A binder for this site has to solve a problem of mixed chemistry. The target, a Peptidase M15A C-terminal domain-containing protein from Bacteroidota, presents small hydrophobic patches among charged side chains, threonine hydroxyls and exposed loop backbone. Covering such a surface means displacing water from polar groups, which then need new partners.

Target sequence: MYRYGAILCFLCLTSFCFSQAKVEPSKEYLLHLDAAKSHGVTLIKDQKQLNRLISKGSLVKVKQRGYGYRVTDLTHSHPYLVPQANKIVADIAREFVRITGQNFFVVTSLTRTLEDQKRLRKVNSNASVNDSSHNFGAAFDISYVRFNHQLQHNKKLEKHLEDVLQSFVRAGKIFYVKENKIKCFHVIVRQ

The starting design, a helical minibinder of 64 residues: MSEEKLKLFEKRYKILKKSYGNSKKFPPFEDFKKILKKSGVKKSEEEYIDMYDLFRQFFYSVPK

Co-folded model of the target and the binder:
Amino acid sequence: MYRYGAILCFLCLTSFCFSQAKVEPSKEYLLHLDAAKSHGVTLIKDQKQLNRLISKGSLVKVKQRGYGYRVTDLTHSHPYLVPQANKIVADIAREFVRITGQNFFVVTSLTRTLEDQKRLRKVNSNASVNDSSHNFGAAFDISYVRFNHQLQHNKKLEKHLEDVLQSFVRAGKIFYVKENKIKCFHVIVRQ
Amino acid sequence: MSEEKLKLFEKRYKILKKSYGNSKKFPPFEDFKKILKKSGVKKSEEEYIDMYDLFRQFFYSVPK
């Protein structure tokens, strides 16, 4: 797990960078997608299905202002996750505060429906047609350049955040990908 | 989430694309602000940061 987790993170970064250009899913992408699917939520197609999952308690609301984190104004995703993923957001943030003191990071993406992705494709031709780990309520993005209401390069806080994420990888709780173009960690919650 | 917010976001994205054409790199933050200010957008610095992060993610990161 420890060694496999580190190798997986490297391969996933490589695969994610190339997936748009070649449209070939890597083993690591498929592993992350399988982890996202493992929480008992099927592919979320549209708002009607999303609403049903919320009403059944299969997805729960992510707080806009949590201890150690904030959720930005979401346009193409919804502030809902499966219960275990919502807990993991809070646990990552708690550990982040424990290490760094009174700081918070910003969550910039949560659950997306296929309907959301279709709308994105109409506006941005680079949009992928493939299923996303965000489509299953078990993935979220954390900015590594937004801390404490600031957009700035804070290498110390970025490093501490990644150290926390690596500890959750070692514990078998998540996978993550560092997406350097958009300056975020893409986190996938494991069962 | 509101349809109005989504339509406004898409309108502003098209303005940015017109300014940056076929560039493969999203503009720097100061250029982003200049483009939107010229189009009539008036926001606080924090609001521009929120917008910038969101539009940059949209430009690159639609799950691929």

All structures and binding changes here are computational predictions, not experimental observations. Each variant is built on and compared with the best design so far, which I call the reference.

Consider p.Phe58Leu, in the binder's third helix, which is predicted to improve binding. The starting design cannot be placed reliably on the target, so there are no old contacts to compare. In the variant, Leu58 rests against target Val123, and its backbone hydrogen-bonds to target Asn124. A smaller aliphatic side chain may let the helix settle where a rigid ring fits poorly. This becomes the reference.

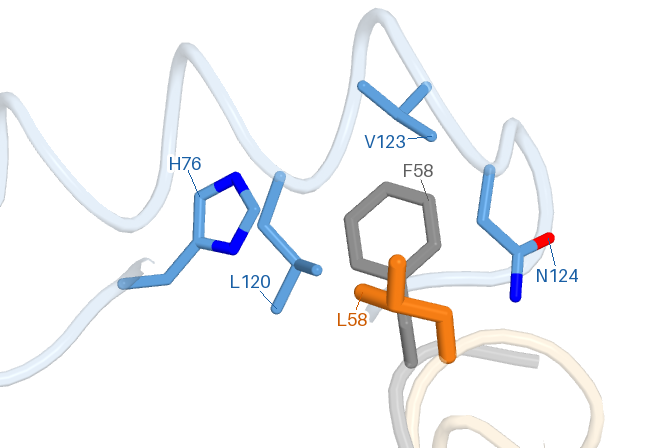
The p.Phe58Leu swap near target His76, Leu120, Val123 and Asn124, with the old side chain gray, the new one orange and target residues blue. The close-ups each come from a single predicted structure, whose polar contacts are dashed; the text follows the consensus of the predictions, so the two can differ.

Against the reference, the p.Ile49Met variant wins on predicted affinity. Earlier in the third helix, Ile49 already lies against target Arg146, Gln150 and Leu151. Methionine keeps those neighbours and adds His149, probably because its longer, unbranched chain can follow the contour of this loop. Nearby, binder Asp50 picks up target Thr72 and the Asp73 backbone, and binder Asp53 meets target Thr108. Met49 is carried forward.

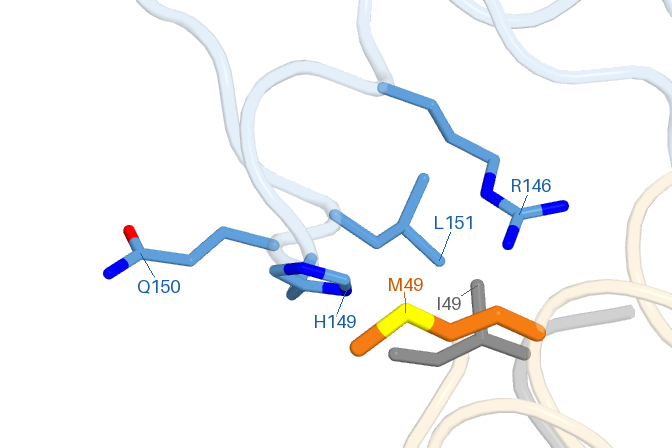
The p.Ile49Met swap beside target Arg146, His149, Gln150 and Leu151.

If you make p.Leu54Gln and p.Lys64Arg together, predicted binding goes up. In the middle of the third helix, Leu54 simply leans on target Thr75. Glutamine preserves that contact while hydrogen-bonding to the Thr75 side chain and the backbone of target Thr75 and Thr108. At the binder's C-terminus, arginine retains lysine's backbone bonds to target Ser132 and Ser133, but the salt bridge moves from target Asp141 to Glu179. Elsewhere, binder Leu58 reaches target Leu120, and the Met49 backbone bonds to target Arg146. This comparison cannot divide the credit, and both swaps enter the reference.

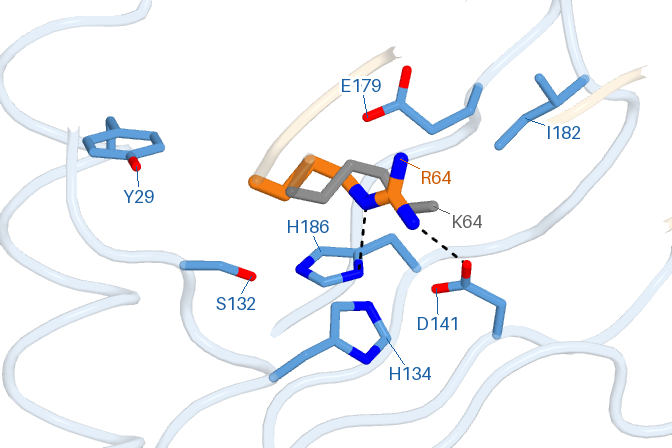
The p.Lys64Arg swap among target Ser132, Asp141, Glu179 and His186.

Now consider p.Arg64Ile, which leaves modelled binding about where it was. The salt bridge to target Glu179 disappears, but the terminal residue still touches target His186, and its backbone bonds to target Arg112 and Ser132. The positive charge therefore looks dispensable. The reference keeps arginine.

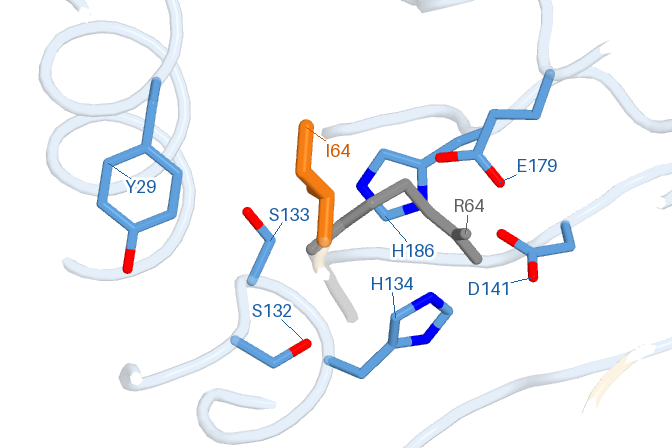
The p.Arg64Ile swap with target Ser132, Ser133, Glu179 and His186.

Against the reference, the first-helix variant carrying p.Lys5Leu and p.Leu6Phe loses on predicted affinity. Position 5 has no persistent target contact with either side chain. Leu6 nestles against target Thr75, His76 and Arg119, whereas phenylalanine leaves Thr75 and His76 to lie against Arg119 and Val123. Binder Glu10 also loses its hold on His76 and Arg119. The ring may be too bulky for leucine's niche, although a cost at position 5 cannot be excluded. Neither swap is kept.

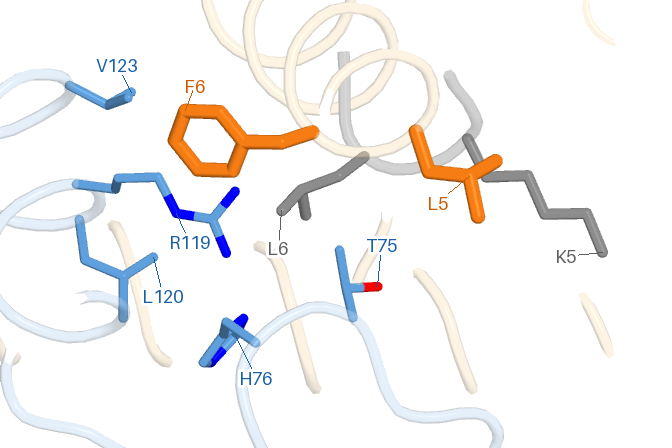
The p.Lys5Leu and p.Leu6Phe swaps, shown with target Thr75, His76, Arg119 and Val123.

If you make p.Gln54Val, computed binding goes down. Valine only grazes target Thr75 and His76, and its side chain cannot replace glutamine's hydrogen bonds to Thr75 and Thr108. The bonds from binder Glu10 to target His76 and from the Met49 backbone to target Arg146 go too. I infer that this spot favors a polar group with enough reach to meet the target's backbone. Gln54 stays.

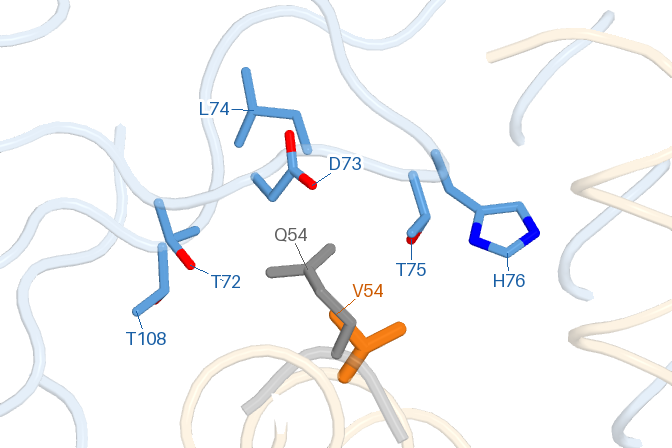
The p.Gln54Val swap near target Thr75, His76 and Thr108.

Take p.Ser61Leu, in the binder's tail, which is predicted to leave binding much the same. Serine's hydrogen bond to target Asn124 gives way to packing against Leu120, Asn124 and Ala127. The added nonpolar contact may roughly repay the lost bond, and the reference is unchanged.

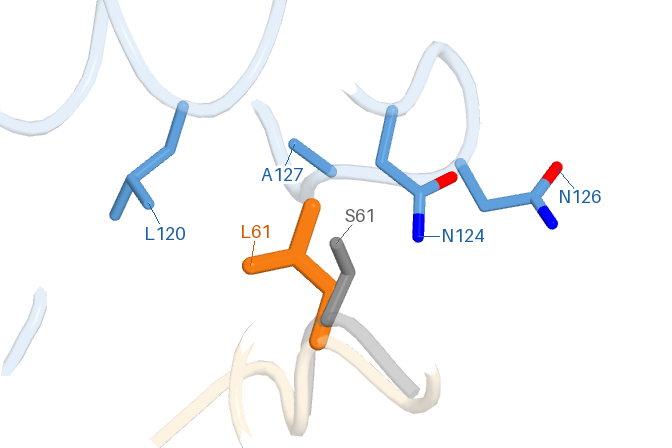
The p.Ser61Leu swap beside target Leu120, Asn124, Asn126 and Ala127.

Set against the reference, the p.Gln57Ala variant roughly ties on modelled affinity. From the third helix, Gln57 hydrogen-bonds to the side chain and backbone of target Thr108 and lies against Ile182. Alanine merely brushes Ile182, and binder Gln54 also loses its bond to the target's Thr75 backbone. The contacts do not explain why so much can go at so little cost. Gln57 is retained.

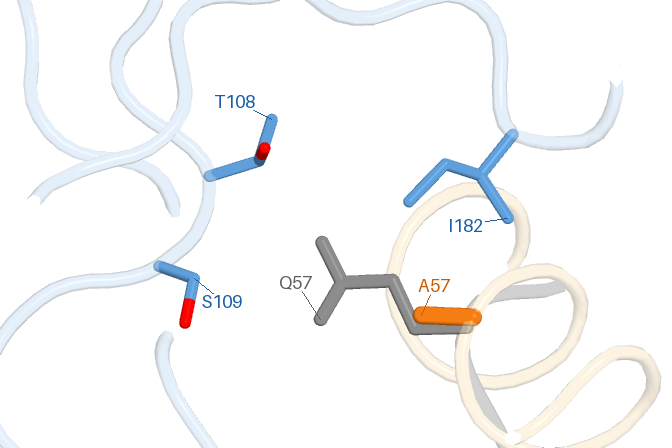
The p.Gln57Ala swap with target Thr108, Ser109 and Ile182.

If you make p.Pro63Gln in the tail, predicted binding essentially stays put. Proline hardly reaches target Ser128, while glutamine finds a hydrogen bond to target Gln117. Such a bond competes with water and requires ordering a flexible side chain, which may be why it brings no clear gain. Proline remains.

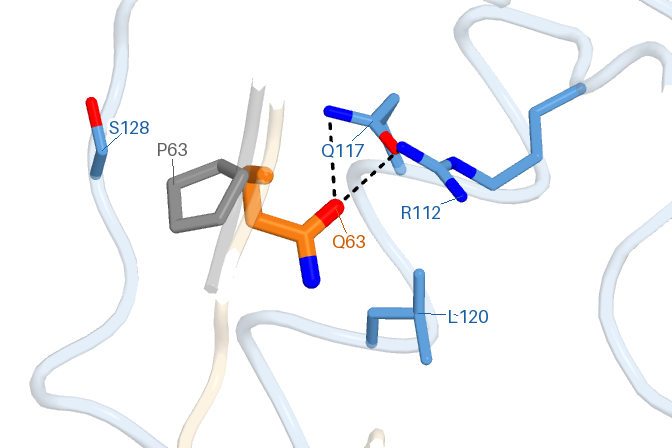
The p.Pro63Gln swap near target Arg112, Gln117, Leu120 and Ser128.

Consider p.Leu6Met, which has little effect on computed binding. Methionine holds on to target His76 and Arg119 but lets go of Thr75. Binder Lys5 gains a salt bridge to target Asp73, while binder Glu10 loses its bond to His76. A flexible, nonaromatic side chain seems an acceptable substitute here, but the reference keeps leucine.

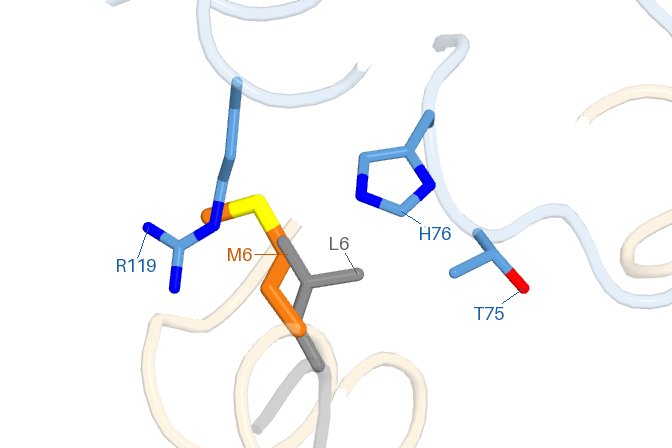
The p.Leu6Met swap beside target Thr75, His76 and Arg119.

Against the reference, the p.Phe59Gln variant loses heavily on predicted affinity. Phe59, late in the third helix, contacts the target only through a backbone hydrogen bond to Asn124, yet with glutamine the binder no longer has a reliable placement. Glutamine could make that same bond, so the contacts do not account for the loss. Perhaps the ring supports the binder's own fold. The swap is dropped.

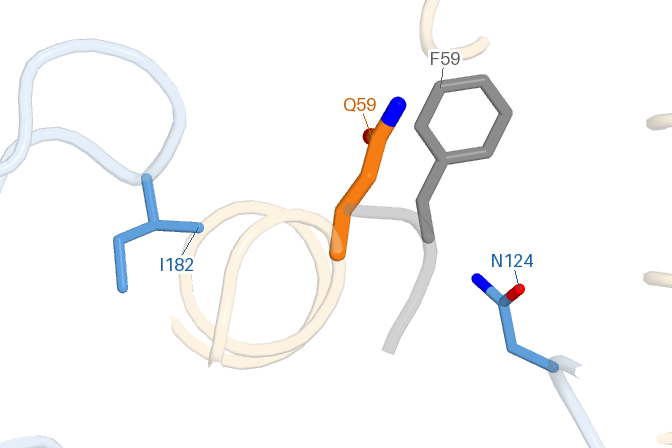
The p.Phe59Gln variant laid onto the reference's pose, with target Asn124 and Ile182.

If you combine p.Val62Leu and p.Pro63Asn, expected binding holds about level. Leu62 settles against target Glu179 and Ile182, which valine only skims. Asn63 makes fuller contact with target Ser128 than proline does, and bonds to Gln117 and the Asn130 backbone. Again, extra contacts from the tail bring no evident benefit, and neither swap is adopted.

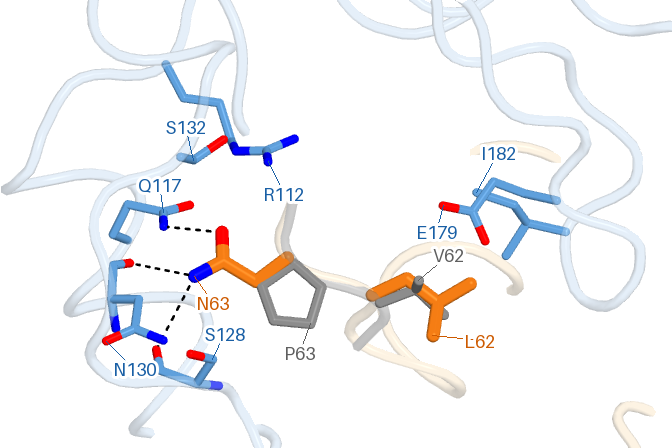
The p.Val62Leu and p.Pro63Asn swaps among target Gln117, Ser128, Asn130, Glu179 and Ile182.

Consider p.Gln54Met with p.Arg56Ser, a third-helix pair predicted to worsen binding. Methionine still touches target Thr75 but makes none of glutamine's hydrogen bonds. Arg56 lies along target Ile182 and Lys183 and bonds to the Ile182 backbone, whereas serine scarcely reaches Ile182. Binder Leu6 and Glu10 lose contacts as well. The result fits a preference for an amide at position 54, but either swap could be responsible, and both are discarded.

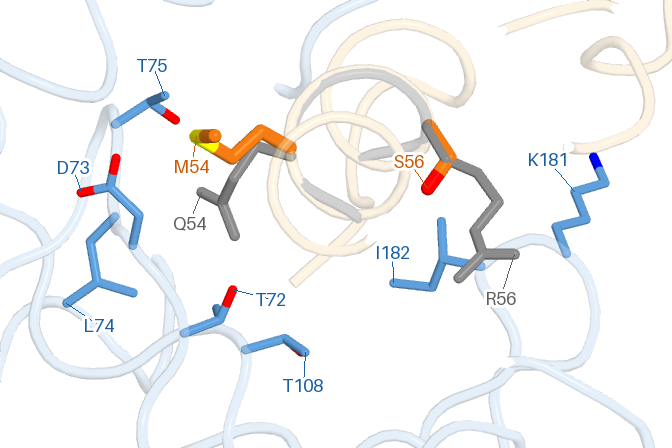
The p.Gln54Met and p.Arg56Ser swaps with target Thr75, Thr108, Lys181 and Ile182.

Compared with the reference, the variant with p.Glu3Arg and p.Asp50Leu loses by a wide margin on computed affinity. In the first helix, Glu3 forms a salt bridge with target Arg119, while arginine there finds no lasting partner. In the third helix, Asp50 pairs with target Arg146, hydrogen-bonds to Thr72 and touches Asp73; leucine makes only glancing contact with Thr72, Arg146 and Leu151. Binder Phe9, Phe29 and Glu46 also lose contacts. Each swap removes an acid facing a target arginine, so poorer charge complementarity is a plausible cause, though their shares cannot be separated. The reference stands.

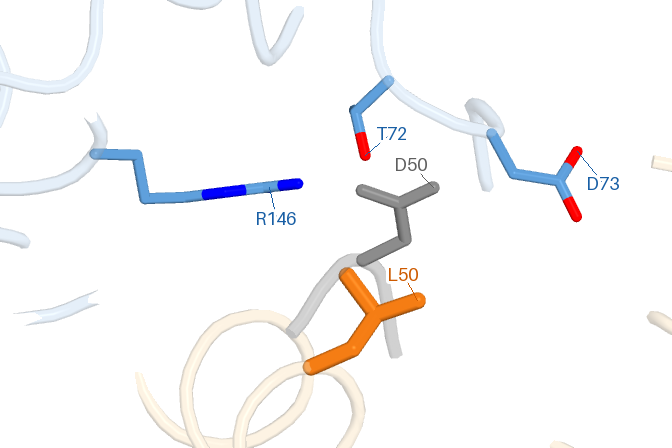
The p.Asp50Leu swap beside target Thr72, Asp73 and Arg146.

If you make p.Glu10Val and p.Ser61Gly, modelled binding hardly moves. In the first helix, valine keeps Glu10's contact with target Val123 but gives up the salt bridge to Arg119 and the bond to His76. Gly61 trades serine's bond to target Asn124 for a backbone bond with Ser128, and binder Lys5 engages target Asp73 and Leu74. These gains may compensate, or Glu10 may contribute little, which cautions against blaming its lost contacts for earlier declines. Neither swap is carried forward.

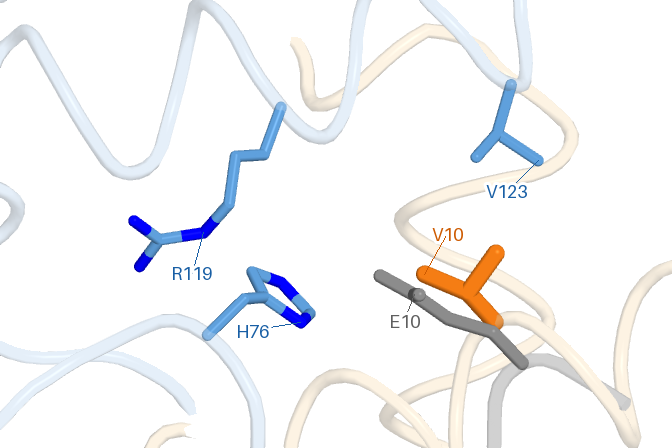
The p.Glu10Val swap near target His76, Arg119 and Val123.

The best design overall carries p.Ile49Met, p.Leu54Gln, p.Phe58Leu and p.Lys64Arg. It is predicted to bind far better than the start, with a confidently modelled interface.

Its sequence: MSEEKLKLFEKRYKILKKSYGNSKKFPPFEDFKKILKKSGVKKSEEEYMDMYDQFRQLFYSVPR

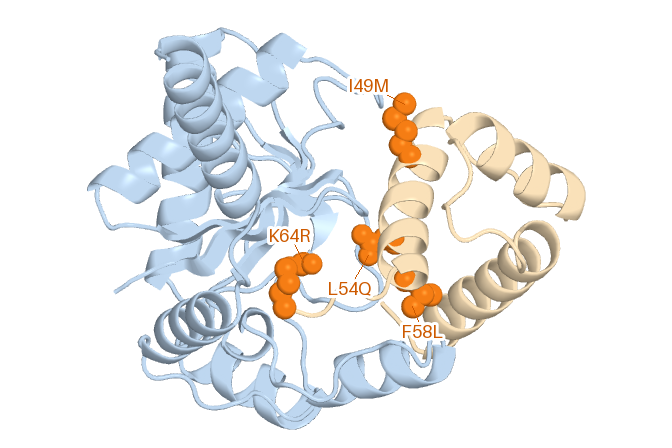
The whole final complex, with the target pale blue, the binder pale orange and side chains that differ from the start as orange spheres.

The predictions favor an interface carried by the binder's third helix, with its chemistry matched patch by patch. That means a flexible hydrophobic methionine at position 49 against the target loop from Arg146 to Leu151, a glutamine amide at 54 for target Thr75 and Thr108, and an aliphatic leucine at 58 against target Leu120 and Val123. The first helix adds leucine or methionine at 6, beside target His76 and Arg119. On the evidence of paired swaps only, the predictions also favor keeping acids at 3 and 50, opposite target Arg119 and Arg146, and possibly arginine at 56. Position 57 and the tail from 61 to 64 tolerate the swaps tried without rewarding them.

The changes to avoid are a nonpolar side chain at 54, phenylalanine at 58, removal of the acids at 3 and 50 together and, less certainly, an aromatic ring at 6. Phe59 is also best left alone, since replacing it with glutamine sharply lowers predicted binding even though only its backbone engages the target.